Substitutions in a minibinder against a Pseudomonas AlpA family regulator

The target is a transcriptional regulator of the AlpA family from Pseudomonas.

Target sequence: MSKANIPVSPRARIRFDAACELLGVSRSTLTRKIAADKTFPRPIKEGTTRQAPVYFVQSEIEAWVQAQMDARSVA

Starting binder sequence: GPNELRIFTFEFAGHEVPLEGTEAEIADYKEIQEKMKPFAEEVKGSPKLIAAALEMVRGLKEILEYFSPEEIVADVQERINEVKAEMAQ

Every structure and every effect on binding described here comes from computation, not from experiment.

Q: Asp75, on the binder's third helix, rests against target Ser28 and hydrogen bonds to target Thr31. What does D75H do?

A: It is predicted to be neutral, so the starting design remains the incumbent, the best design so far. His75 keeps the hydrogen bond and packs against target Phe16 and Thr31 in place of Ser28. Preserving that bond may be why the ring is tolerated.

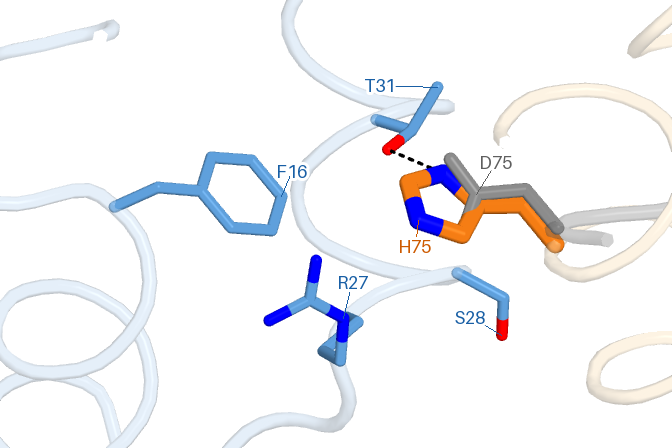
D75H with target Phe16, Arg27, Ser28 and Thr31, showing the old side chain in gray, the new one in orange and the target's residues in blue. The close-ups each come from a single predicted structure, whose polar contacts are dashed; a bond that most other predictions lack is treated as absent in the text.

Q: On the same helix, binder Arg79 lies against target Arg32, their positive charges close together. How does R79H fare?

A: Computed binding goes up, and R79H joins the incumbent. His79 still packs against Arg32, while binder Glu55 and Met56 gain packing with target Arg32 and Thr31, respectively. A mostly uncharged ring probably fits this spot well while easing the repulsion.

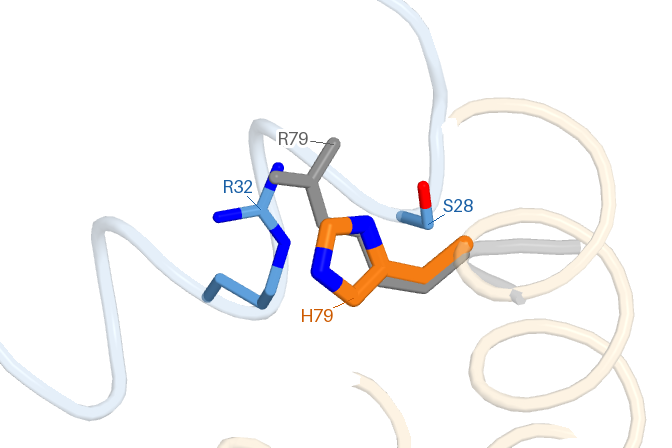
R79H with target Ser28 and Arg32.

Q: Phe67, in the loop between the binder's second and third helices, touches target Phe16, Thr31, Ile34 and Val54. What follows from F67L?

A: Computed binding holds about level, and the substitution is not kept. Leu67 reaches only Phe16 and Thr31. Elsewhere, contacts with target Lys45 and Arg50 are lost and salt bridges to target Arg27 and Arg42 appear, so gains may offset losses.

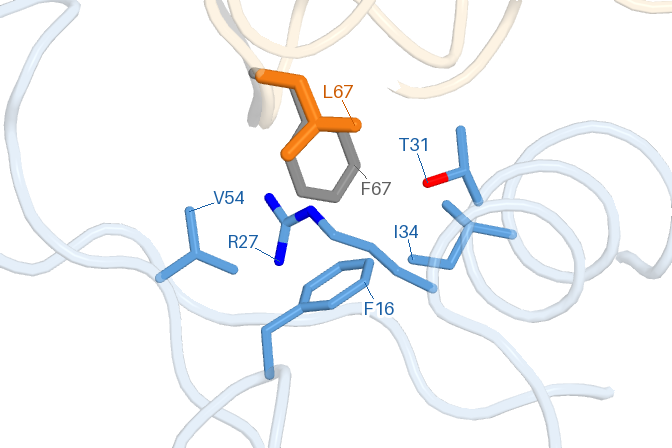
F67L with target Phe16, Arg27, Thr31, Ile34 and Val54.

Q: Tyr66, on the binder's second helix, packs against target Ile34 and Pro43 and has a backbone hydrogen bond with target Lys45. Binder Asp75 contacts target Ser28 and Thr31. What happens with Y66W and D75S together?

A: The pair is predicted to be deleterious and is dropped. Trp66 keeps the backbone bond and Pro43, but packs against Lys45 instead of Ile34. Ser75 stays on Ser28 without bonding to Thr31, and binder Met56 also leaves Thr31. Either substitution could be responsible.

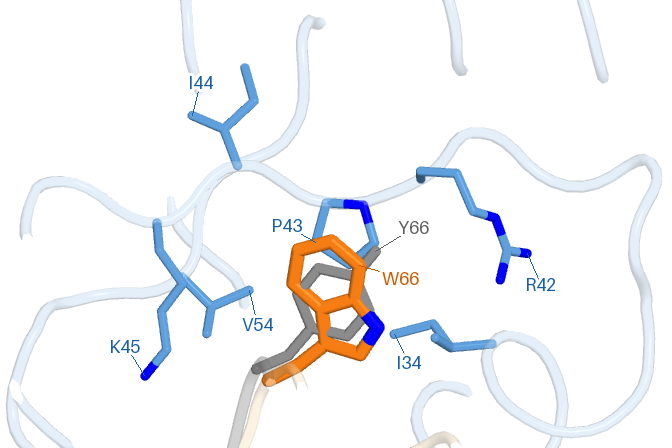
Y66W with target Ile34, Arg42, Pro43, Ile44, Lys45 and Val54.

Q: On the binder's third helix, Glu78 hydrogen bonds to the target backbone at Arg27 and Ser28 and to the Ser28 side chain, while Glu82 bonds to target Ser26 and Ser28. What is the effect of E78H with E82N?

A: This step is predicted to be neutral, and the incumbent stands. His78 packs against Ser28 without the hydrogen bonds, and Asn82 only grazes the target. Among several shifts elsewhere, binder Glu62 gains a salt bridge to target Arg42, but the contacts do not clearly explain why so little changes.

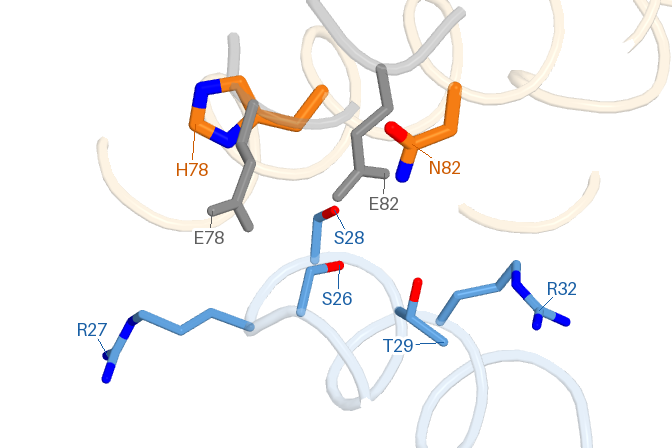
E78H and E82N with target Ser26, Arg27, Ser28, Thr29 and Arg32.

Q: Ile63, on the binder's second helix, sits against target Thr31, Ile34 and Ala35, near where binder Tyr66 meets target Ile34, Pro43 and Lys45. How do I63Y and Y66H fare together?

A: Computed binding goes down sharply, and neither is kept. His66 retains the tyrosine's partners, while Tyr63 trades Ile34 for target Arg32, and binder Met56 loses Thr31. A bulky ring may fit poorly against the target helix, or histidine may cover the nonpolar patch less well. This step cannot separate the two.

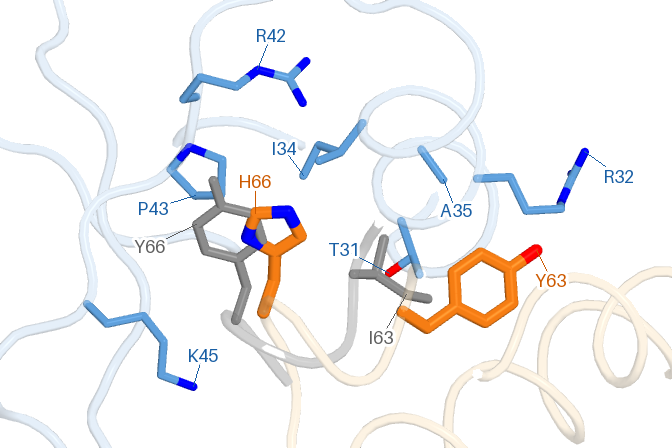
I63Y and Y66H with target Thr31, Arg32, Ile34, Ala35, Arg42, Pro43 and Lys45.

Q: Binder Glu55, on the second helix, packs against target Arg32 and forms a salt bridge with it. What does E55R do?

A: It is computed to be strongly unfavorable and is discarded. Arg55 makes no lasting contact with the target. Reversing the charge removes the salt bridge and probably turns attraction to Arg32 into repulsion.

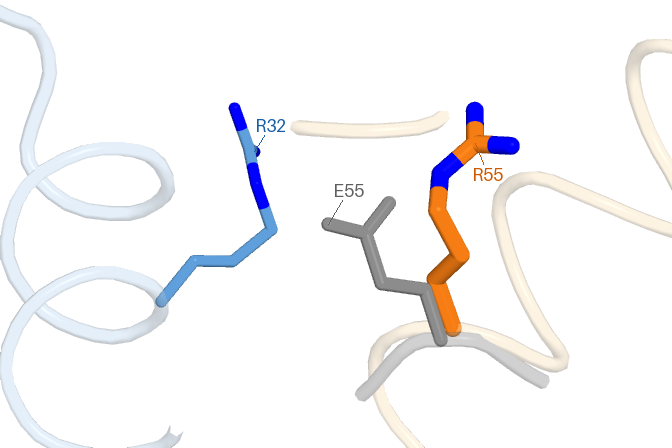
E55R with target Arg32.

Q: Binder Tyr66 lays its ring against target Ile34 and Pro43. What comes of Y66L on its own?

A: Computed binding goes down, so tyrosine stays. Leu66 keeps Pro43 and the backbone bond with target Lys45 but misses Ile34, and binder Glu31 and Ser68 lose contact with target Arg50. Tryptophan also misses Ile34, which suggests that shape matters here more than hydrophobicity alone.

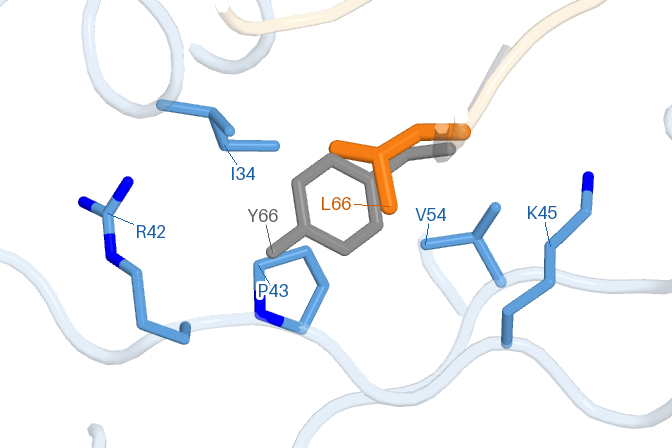
Y66L with target Ile34, Arg42, Pro43, Lys45 and Val54.

Q: Binder Glu70, near the start of the third helix, just brushes target Arg50. How does E70Q turn out?

A: The substitution is predicted to be neutral and is not carried forward. Gln70 has no persistent target contact. In this incumbent the glutamate probably contributes too little for its charge to be missed.

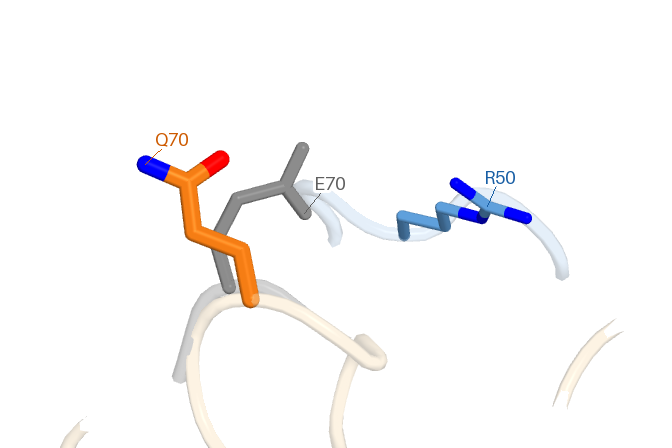
E70Q with target Arg50.

Q: Asp28, on the binder's first helix, forms a salt bridge with target Arg50, and binder Phe67 touches target Phe16, Thr31, Ile34 and Val54. What happens when D28Q accompanies F67L?

A: The pair is predicted to be beneficial, and both enter the incumbent. Gln28 has no stable target contact, and Leu67 keeps Phe16 and Thr31. Binder Glu70 now forms a salt bridge with Arg50 and binder Asp75 packs against target Arg27, although Arg50 also comes near the positive binder Lys35. Since F67L alone is neutral on the same background, D28Q appears to make the difference, at least alongside leucine. It may free Arg50 to pair with a better placed acid.

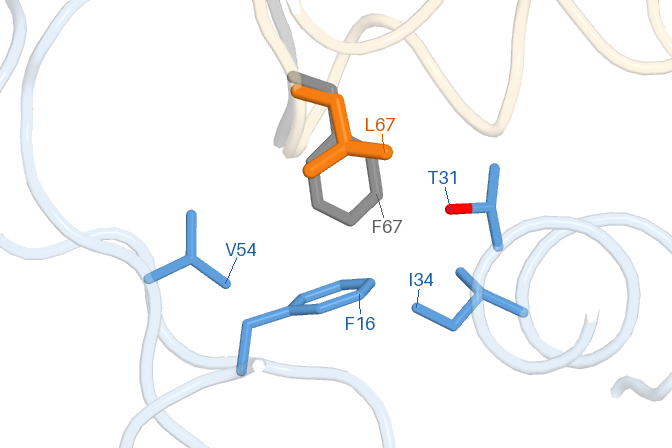
F67L with target Phe16, Thr31, Ile34 and Val54.

Q: Binder Ile63 now touches target Thr31 and Ala35, and binder His79 lies against target Arg32. What is the result of I63L with H79R?

A: The combination is computed to be strongly unfavorable, and the incumbent is unchanged. Leu63 keeps both partners and adds target Ile34. Arg79 brings positive charge back beside Arg32, and binder Glu78 loses hydrogen bonds to target Arg27 and Ser28. The earlier R79H step suggests that restoring arginine explains part of the loss, but the leucine's share is unknown.

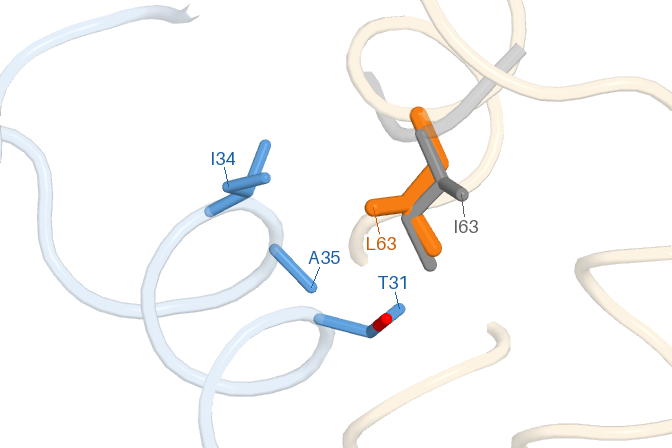
I63L with target Thr31, Ile34 and Ala35.

Q: Binder Glu65, on the second helix, makes only glancing contact with target Lys45. What does E65K do?

A: Computed binding goes up, and E65K is carried forward. Lys65 likewise only skims Lys45. The contacts do not explain the gain, and simple charge pairing would suggest the opposite result.

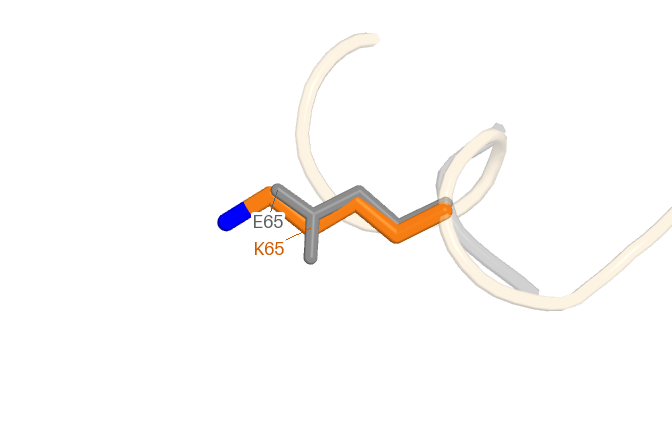
E65K, with no target residue near enough to be drawn.

Q: Binder Asp75 now packs against target Arg27 and Ser28, forms a salt bridge with Arg27 and hydrogen bonds to target Thr31. How does D75E fare?

A: It is predicted to be deleterious, so aspartate stays. Glu75 keeps the packing and salt bridge but bonds to the Ser28 backbone instead of Thr31. Binder Glu78 loses its bonds to the target backbone, and binder Glu70 its packing with target Arg50. The extra methylene probably carries the carboxylate past Thr31, whose bond the tolerated histidine preserves.

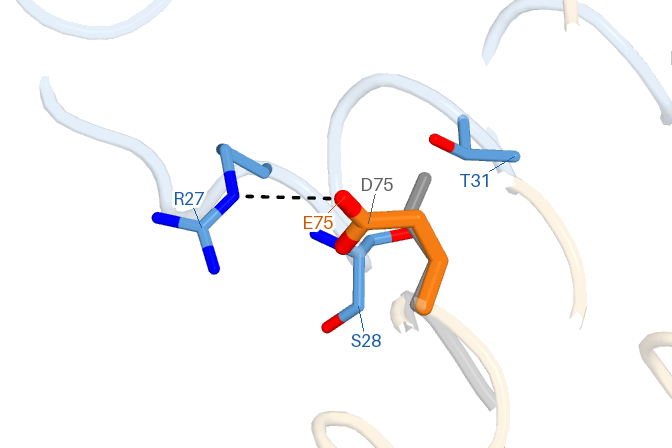
D75E with target Arg27, Ser28 and Thr31.

Q: Binder Glu82 hydrogen bonds to target Ser26 and Ser28. What follows from E82D?

A: Computed binding is about the same, and the incumbent keeps glutamate. The shorter Asp82 hardly reaches either serine. As in the step containing E82N, these bonds seem dispensable, perhaps because water can readily replace them.

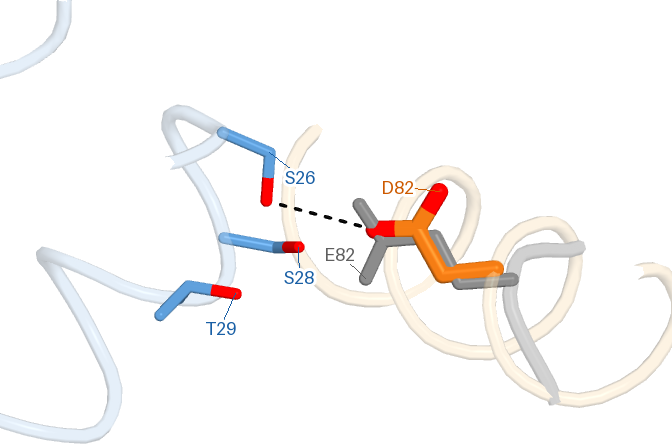
E82D with target Ser26, Ser28 and Thr29.

Q: Binder Glu62, on the second helix, forms a salt bridge with target Arg42, while binder Asp75 engages target Arg27, Ser28 and Thr31. What do E62D and D75Y do together?

A: Computed binding goes down steeply, and both are set aside. Asp62 loses its salt bridge and merely grazes target Ala35. Tyr75 packs against target Phe16, Arg27 and Ser28, with neither the Arg27 salt bridge nor the Thr31 bond. The lost polar contacts are the likely cause, though the cost cannot be assigned to one position.

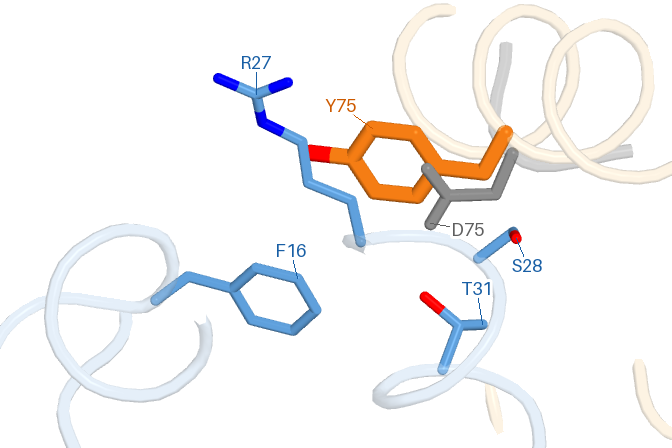
D75Y with target Phe16, Arg27, Ser28 and Thr31.

Q: Binder His79 rests against target Arg32. What is the effect of H79Q?

A: The substitution is computed to be unfavorable, and histidine is retained. Gln79 still touches Arg32, while binder Glu70 loses its packing with target Arg50. Avoiding positive charge is apparently only part of what matters here: a flat ring may sit against the arginine better than a flexible amide side chain.

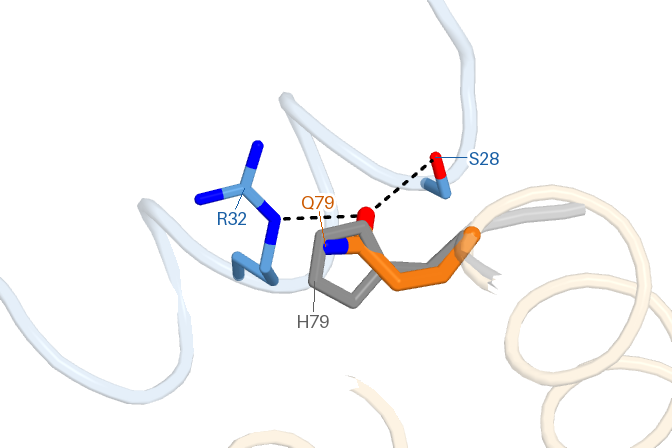
H79Q with target Ser28 and Arg32.

Q: Binder Glu78 packs against target Ser28 and hydrogen bonds to its side chain, as well as to the target backbone at Arg27 and Ser28. How does E78D turn out?

A: Computed binding goes down, and the substitution is not kept. Asp78 scarcely contacts Ser28 and makes none of those bonds. His78 also lacks them in a neutral paired step, yet still packs against Ser28, so reaching the serine may matter more than the bonds themselves.

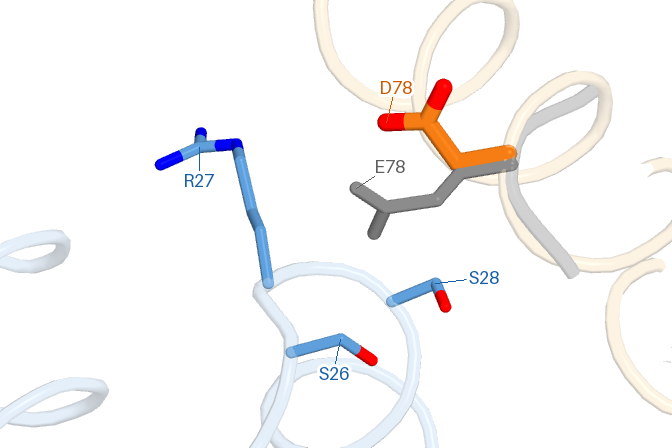
E78D with target Ser26, Arg27 and Ser28.

The best design overall carries D28Q, E65K, F67L and R79H. Its computed binding is far better than that of the start, and its interface is predicted with confidence.

Final binder sequence: GPNELRIFTFEFAGHEVPLEGTEAEIAQYKEIQEKMKPFAEEVKGSPKLIAAALEMVRGLKEILKYLSPEEIVADVQEHINEVKAEMAQ

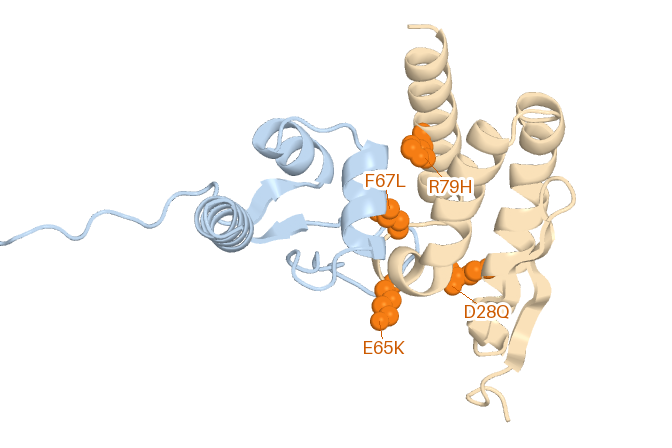
The whole final complex, with the target in pale blue, the binder in pale orange and the side chains that differ from the start as orange spheres.

The predictions favor a binder that meets this target's arginines with well placed acids. Binder Glu55 opposite target Arg32 is the clearest case, with histidine preferred at neighboring binder position 79. Binder position 75 appears to need a side chain that hydrogen bonds to target Thr31, and aspartate can also pair with target Arg27. Binder Glu62 and Glu70 pair with target Arg42 and Arg50, though their individual worth is less certain. More acid is not always favored, since the best design has Gln28 and Lys65 where the start has carboxylates.

For the target patch formed by Phe16, Thr31, Ile34, Ala35 and Pro43, the predictions favor keeping binder Ile63 and Tyr66, with leucine or phenylalanine at 67. Binder position 78 seems to need enough length to reach target Ser28, while 82 is more forgiving. The binder features to avoid are positive charge facing target Arg32, glutamine at 79, side chains at 75 that give up target Thr31, aspartate at 78, and replacements at 66 that leave target Ile34 untouched.